Mutating a nanobody against a death-on-curing family toxin

The target is a bacterial type II toxin-antitoxin system toxin of the death-on-curing family: MTYTYLTVEQVLEIHSDQIKQTGGSPGIIAMGALESALARPRLGYYHSLIEEATAFLESLATNHPFLDGNKRVAFLATDLFLRLNGFSINCDADEANRFIRNILEDRQDRFDRVRNWLKAHVVPTPS

The starting nanobody, numbered sequentially along its chain, is: QVQLQESGGGLVQPGGSLRLSCAASGSISPLHEMGWYRQTPGNQRELVATIIFLTNKKYADSLKGRFTISRENAENTVYLQMNSLKPEDTAIYYCKYFRRRFFRKSDEYWGQGTQVTVSS

Structure prediction before any mutation:
Amino acid sequence: MTYTYLTVEQVLEIHSDQIKQTGGSPGIIAMGALESALARPRLGYYHSLIEEATAFLESLATNHPFLDGNKRVAFLATDLFLRLNGFSINCDADEANRFIRNILEDRQDRFDRVRNWLKAHVVPTPS
Amino acid sequence: QVQLQESGGGLVQPGGSLRLSCAASGSISPLHEMGWYRQTPGNQRELVATIIFLTNKKYADSLKGRFTISRENAENTVYLQMNSLKPEDTAIYYCKYFRRRFFRKSDEYWGQGTQVTVSS
């Protein structure tokens, strides 16, 4: 089963756009951390779009590839990945803020907590 | 911040074709969603088609096969090719530009609309 995936260039464009729109310092701290986050969904350990999106979101949020904007990029890139595959994230700003703080502050069962949150908030894109 | 200019509407006979254009300027990016919506009097705007990048396209189910959305990379222009037009396609067609944000309210921009009229 093959999904449509984002490229490194596309994620860098997401980051650049977010910095331009809302501020912060441009720059990549660790290109390897970004490449690792993009590779993880495709390593063969995951058996659904939700699990692949979980791996992607978790890695982008915690690998810290950028100087600024890691949380924004994690959500936007994951939402875009889902939308390329027929789904999207449905949440408001308060929920997104609470979720990401919870995930970053506590590493216990992080993958499972991200997966459960995505199961609750990912919906099909209307056609 | 984002300005949209639609063009290409007009009067056409049933069975005819039109090509709508939407030129975007300002703070834009190909990763943001663009699309076409239409509205008849007394009704809400309804989705016609959306596009992300050059290739990720979605259509309203009732319009599949007759309408095609496309995007010109160099011009930041999105097109709607409308074929086999029917009188029920008569509407004002609006271009929409959408930038998703998660920690703030998302941004939505609309054009002024272009009238499409299909009649004998």

Every structure and outcome here is a computed prediction, with no affinity measurement behind it.

The first candidate is E33Q/R99Y/F102H. In the starting binder, E33 forms a salt bridge with target R83, R99 rests against target Q21, and F102 lies across target F75, L76, D79, I89 and C91. Does this combination gain affinity?

Prediction: No, it reduces affinity. Q33 only grazes R83, Y99 hydrogen-bonds to target D17 while binder H32 stops doing so, and H102 shifts toward target R72 and N97. Losing the salt bridge and putting a polar ring on a largely hydrophobic patch may both contribute. The starting design remains the current lead.

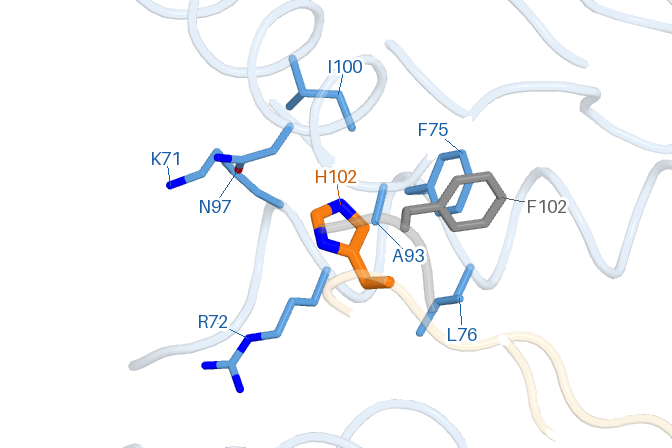
F102H is shown with the old side chain in gray, the new one in orange and target residues, including R72, F75 and L76, in blue. Here and below, any dashes link polar atoms that lie close in one sampled model; the text counts only contacts that most of the models share.

Next is S27H/F53L/R99N. Binder S27 brushes target Q21, R99 leans on it, and F53 contacts target Q10 and L80. Should we expect binding to stay intact or change?

Prediction: It changes for the worse. H27 makes no lasting contact, N99 hardly reaches Q21, and L53 keeps Q10 but loses L80. The smaller side chains at 53 and 99 probably cover less of the target.

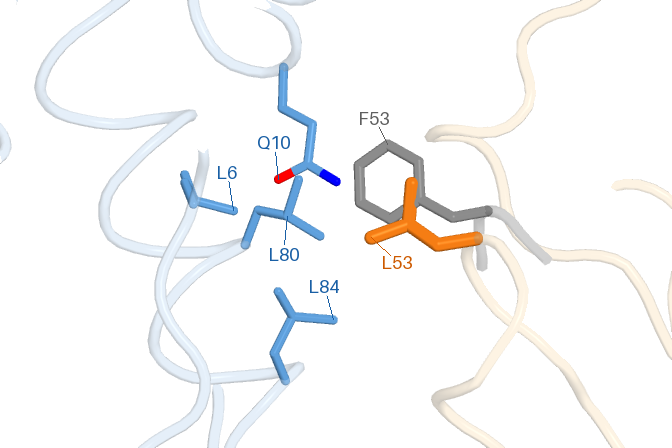
F53L is shown with target L6, Q10, L80 and L84.

Consider R100Y/F102W/F103P, all in CDR3. Binder R100 forms a salt bridge with target D79 and hydrogen-bonds to the backbone of target I89. F102 covers the target's F75/L76 patch, and F103 sits among target K71, R72, F75, A96, N97 and I100. Would these mutations help or hurt?

Prediction: They hurt badly. The pose shifts, Y100 makes neither of arginine's polar bonds, W102 reaches target Q18, and P103 touches only target A93. Removing a charged anchor and an aromatic one together is the likely cause.

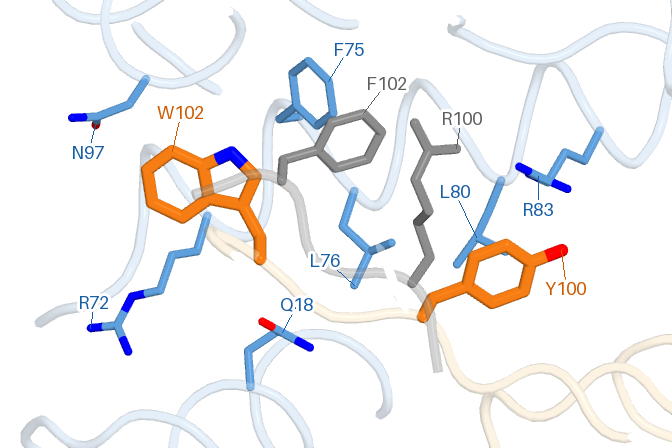
F102W and R100Y are shown with target Q18, R72, F75, L76 and R83.

The next candidate, R99M/R100I/F103L, replaces the binder arginines facing target Q21 and D79, and the ring beside target R72 and I100. Does it affect how the nanobody binds?

Prediction: It seems to, with binding greatly weakened. No reliable pose emerges, so there are no new contacts to read. Chemically, isoleucine cannot supply the charge or side-chain hydrogen bonds of R100.

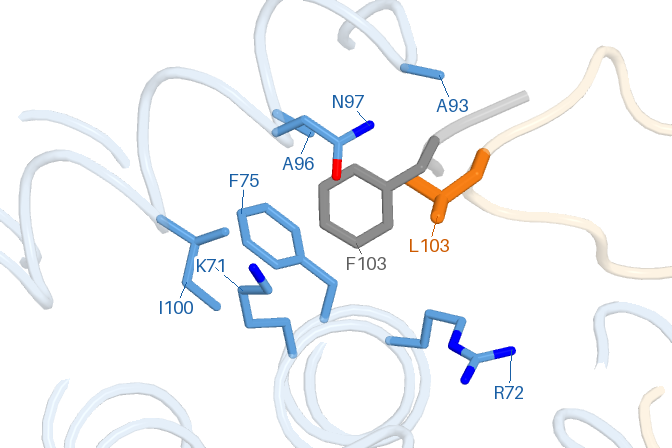
F103L is shown with target K71, R72, F75, N97 and I100.

Now take F98Y/R100H/F103L. Binder F98 skims target R83, R100 pairs with target D79, and F103 nestles between target R72 and I100. Is this a gain in affinity?

Prediction: No, affinity falls sharply. Y98 settles against R83, but H100 offers D79 a hydrogen bond in place of the salt bridge and misses the target's I89 backbone. L103 touches just target A93 and N97. Histidine is shorter than arginine and usually neutral, and leucine is smaller than phenylalanine, so both anchors are probably weakened.

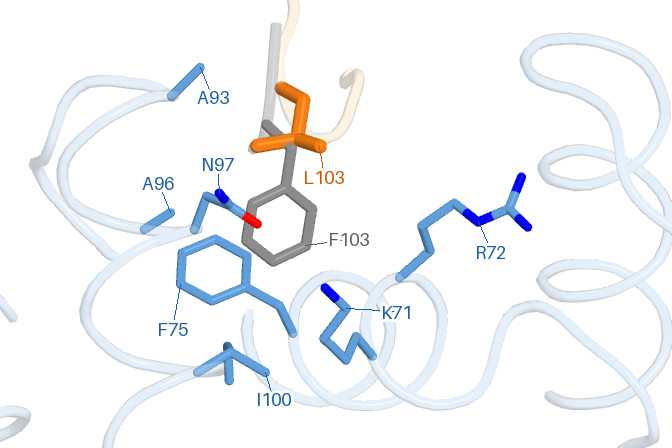
F103L is shown with target R72, F75, A93, N97 and I100.

In F53G/F102V, the mutations remove the binder ring on target Q10 and L80 and the one spanning target F75 to C91. Is binding left intact or changed?

Prediction: It changes much for the worse. G53 has no stable contact, while V102 holds target R72, F75 and L76. The gap left by glycine is a plausible cause, although this pair cannot separate the two effects.

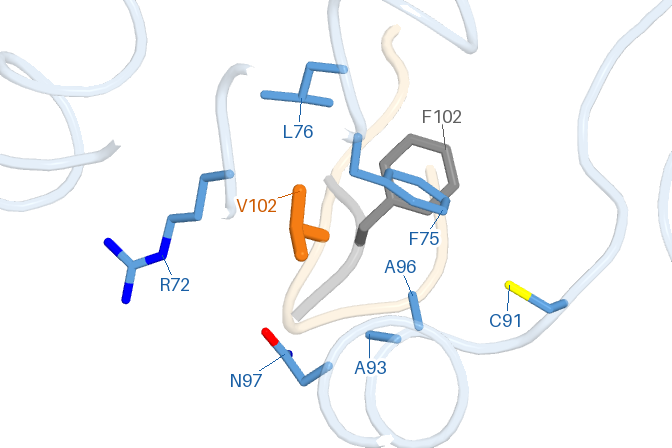
F102V is shown with target R72, F75, L76 and C91.

The following candidate is L31S/I52L/F102V. Binder L31 lies against target E13 and I14, I52 against target L80 and R83, and F102 on the target's F75/L76 patch. Would it help or hurt the interaction?

Prediction: It helps, and becomes the current lead. S31 makes only light contact, L52 meets target L80 and L84, and V102 again holds R72, F75 and L76. Binder S29 and H32 close in on target D17, and F53 reaches I14. A small serine may let CDR1 sit nearer the target. Valine is evidently tolerated at 102, which points toward F53G as the previous candidate's problem.

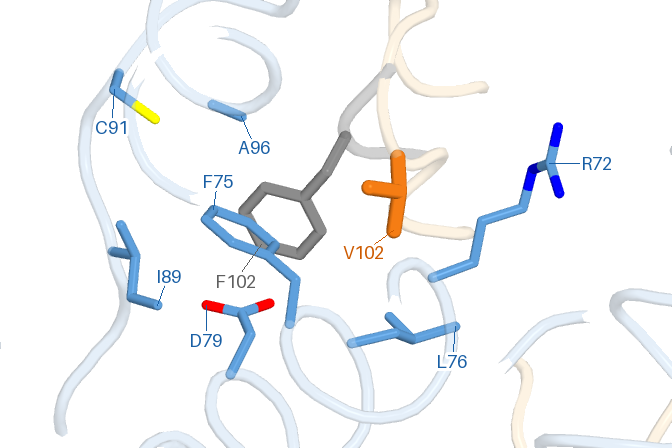
F102V is shown with target R72, F75, L76, D79 and I89.

Next comes F98Y/R104S. In the current lead, F98 rests on target R83 and R104 scarcely touches target A93. Does this pair affect binding?

Prediction: It appears to improve binding, and both mutations are kept. Y98 and S104 touch the same partners as before, but binder R99 gains a salt bridge to target D17, and binder R100 no longer crowds the like charge of R83. The benefit may come indirectly from a better arrangement of charges.

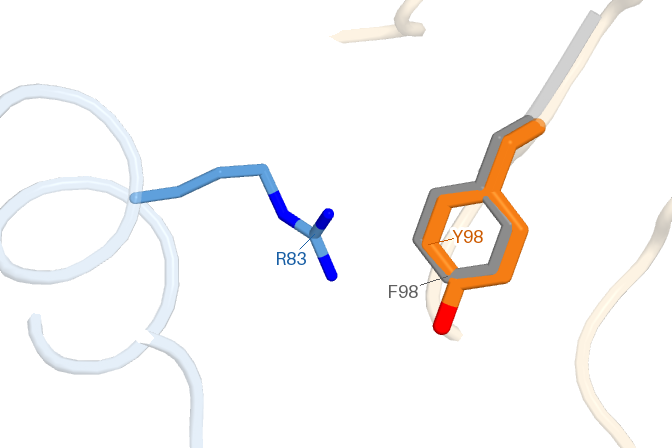
F98Y is shown with target R83.

Consider E33T/V102I. Binder E33 pairs with target R83, and V102 contacts target R72, F75 and L76. Are these gain-of-affinity substitutions?

Prediction: No, affinity drops. I102 keeps F75 and L76 and trades R72 for D79, while T33 loses touch with the target. Binder Y98 leaves R83, the R99 salt bridge breaks, and R100 again sits near R83. As with E33Q, removing the acid probably leaves that target arginine poorly compensated.

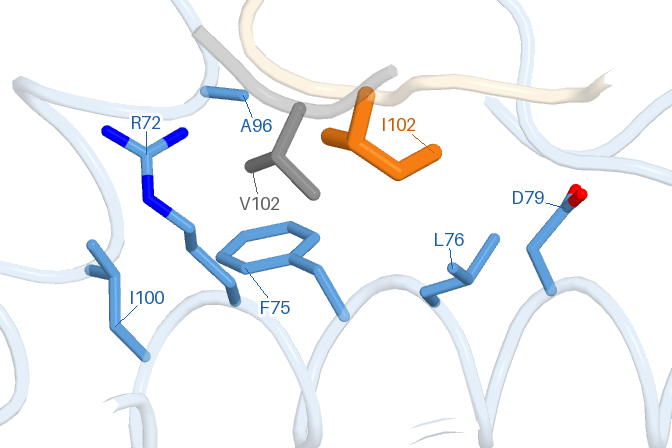
V102I is shown with target R72, F75, L76 and D79.

Now take P30I/S31D/R100Y. Binder P30 sits against target E13, S31 is close to target I14 and D17, and R100 binds target D79 and the backbone of I89 and C91. Should binding stay intact or change?

Prediction: It becomes far worse, and the complex cannot be modelled with confidence. Plausibly, tyrosine forfeits the salt bridge while aspartate brings negative charge to an already acidic patch.

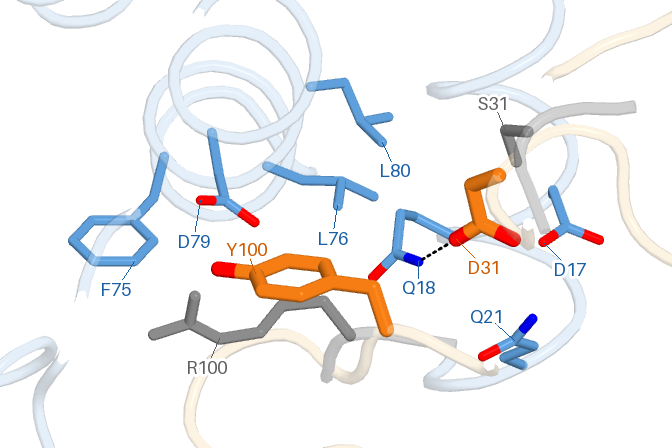
R100Y and S31D are shown with target D17, Q21, L76 and D79.

S31N/R100Y/F103I changes the binder serine near target D17, the arginine paired with target D79, and the ring touching target R72, N97 and I100. Does it help or hurt?

Prediction: It hurts severely, with no dependable pose. Position 31 is neutral this time, so repulsion there is not needed for such a loss. The changes at 100 and 103 are the likelier causes.

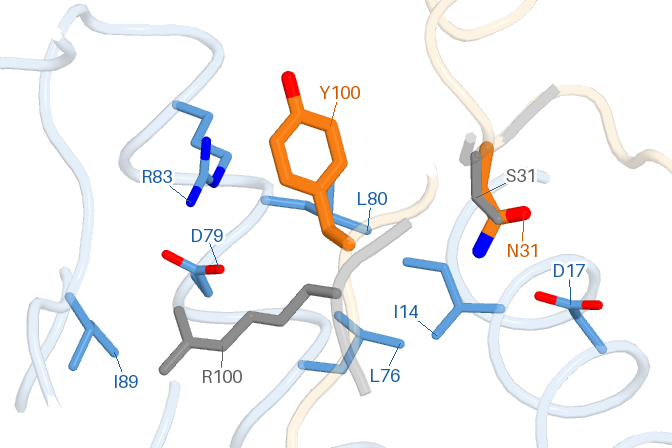
R100Y and S31N are shown with target I14, D17, D79 and R83.

The candidate S29L/H32N alters CDR1, where S29 hydrogen-bonds to target E13 and H32 to target D17. Is binding affected?

Prediction: It seems so, and it weakens greatly. L29 lies against target D17 and Q21, and N32 only skims Q21. Binder S31 picks up hydrogen bonds to D17, but the R99 salt bridge and the contacts of L52 with target L84 and Y98 with target R83 disappear. A rearranged CDR1 may be unsettling the neighboring loops.

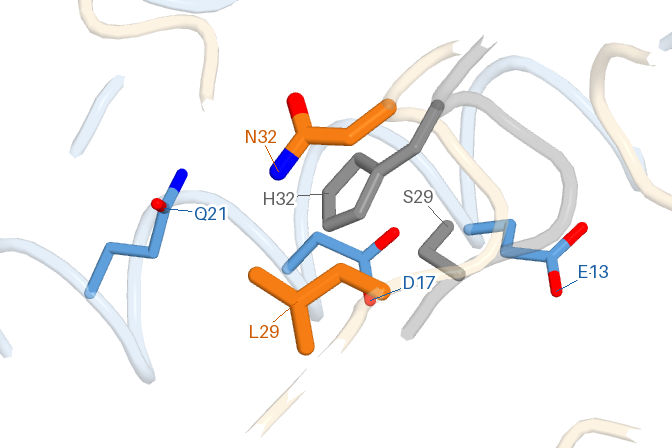
S29L and H32N are shown with target E13, D17 and Q21.

Next is F53W/Y98R. Binder F53 contacts target L6, Q10, I14 and L80, and Y98 lies along target R83. Does affinity rise?

Prediction: No, it falls steeply. W53 adds target L84 and a hydrogen bond to target E13, but binder L52 loses L80 and L84. R98 and R100 both sit near the positive R83, whose salt bridge with binder E33 breaks. Repulsion, perhaps with crowding by tryptophan, appears to outweigh the added contacts.

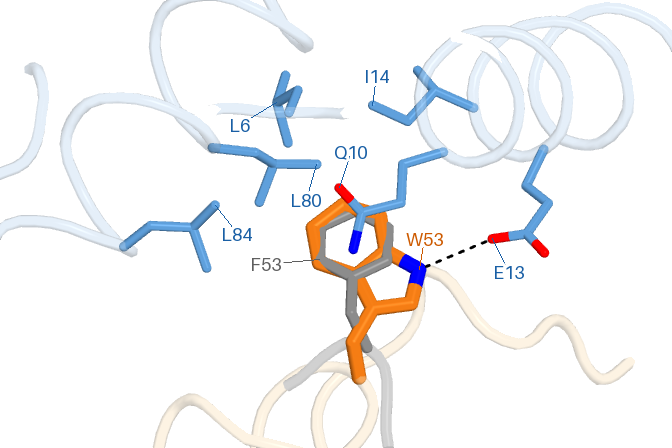
F53W is shown with target L6, Q10, E13, I14, L80 and L84.

In S29P/R101G, the outgoing S29 hydrogen-bonds to target E13 and touches D17, while R101 only brushes target Q21. Should we expect intact or changed binding?

Prediction: It changes for the better, giving a new lead. P29 stays against D17, binder S31 takes over hydrogen bonding to E13, and F103 regains target K71. G101 has no steady partner, and the R99 salt bridge is lost, so that bridge seems dispensable. Proline may steady CDR1 and glycine may ease the CDR3 turn, but the contacts do not establish either.

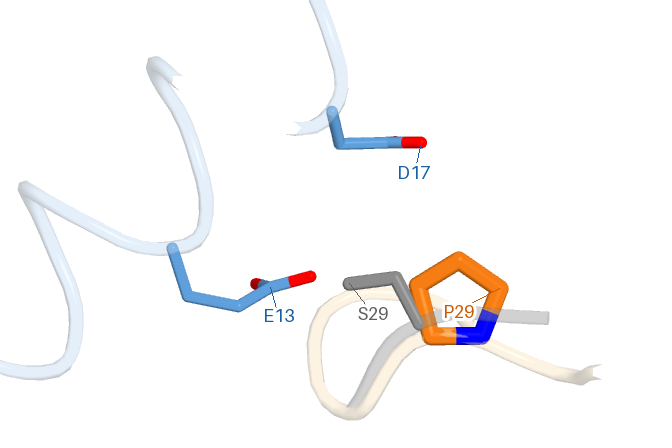
S29P is shown with target E13 and D17.

Consider L52I/F103L. Binder L52 touches target L80 and L84, and F103 touches target K71, R72, A96, N97 and I100. Would these conservative mutations help or hurt?

Prediction: They hurt. I52 keeps only L84, binder F53 also loses L80, and L103 touches just target T22 and R72. Side-chain shape seems to matter at these sites beyond hydrophobicity alone.

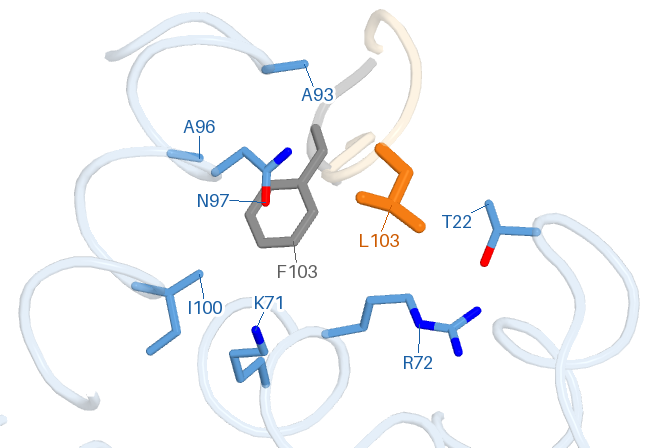
F103L is shown with target T22, K71, R72, N97 and I100.

Now take S31K/N56E/S104T. Binder S31 hydrogen-bonds to target E13, N56 rests on target L84, and S104 grazes target A93. Do the mutations affect binding?

Prediction: They seem to weaken it greatly. K31 forms a salt bridge with target D17, but the bonds from position 31 to E13 vanish, binder P29 and H32 lose D17, and F53 loses target I14. E56 and T104 keep their partners. The long lysine probably disturbs CDR1, and a charge beside hydrophobic L84 may add to the cost.

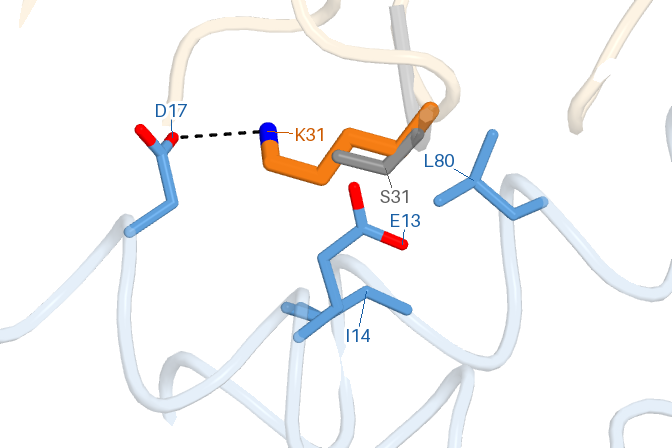
S31K is shown with target E13, I14, D17 and L80.

The best design overall carries S29P/L31S/I52L/F98Y/R101G/F102V/R104S and is predicted to bind far better than the start, with a confidently modelled interface. Its sequence is: QVQLQESGGGLVQPGGSLRLSCAASGSIPPSHEMGWYRQTPGNQRELVATILFLTNKKYADSLKGRFTISRENAENTVYLQMNSLKPEDTAIYYCKYYRRGVFSKSDEYWGQGTQVTVSS

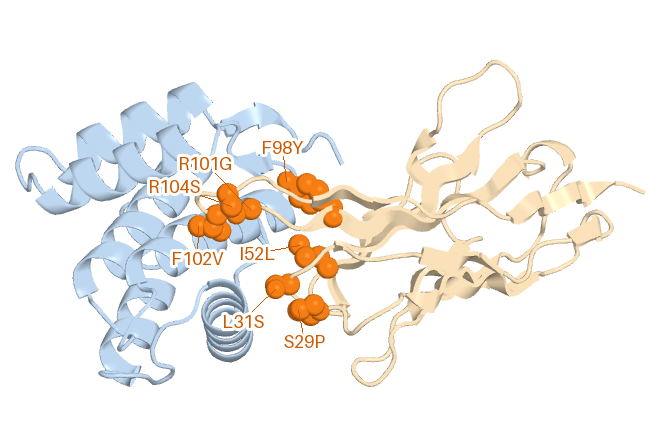
The final complex is shown with the target in pale blue, the binder in pale orange and the side chains that differ from the start as orange spheres.

Since the mutations always came in groups, the preferences at single positions are inferences. The predictions most consistently favor two CDR3 anchors: arginine at 100, reaching target D79 and the I89 backbone, and phenylalanine at 103, between target R72 and I100. Between them, valine at 102 suffices for target F75 and L76. In CDR2, they favor leucine at 52 and phenylalanine at 53 over the hydrophobic surface around target L80.

Target R83 appears to want an acid at binder position 33 and an aromatic ring at 98. The acidic target pair E13 and D17 is best served by proline at 29, a small serine at 31 and a hydrogen-bonding histidine at 32. The predictions argue against replacing either anchor, resizing the ring at 53, adding positive charge near R83, or putting bulk or charge at 31, even when doing so creates a salt bridge.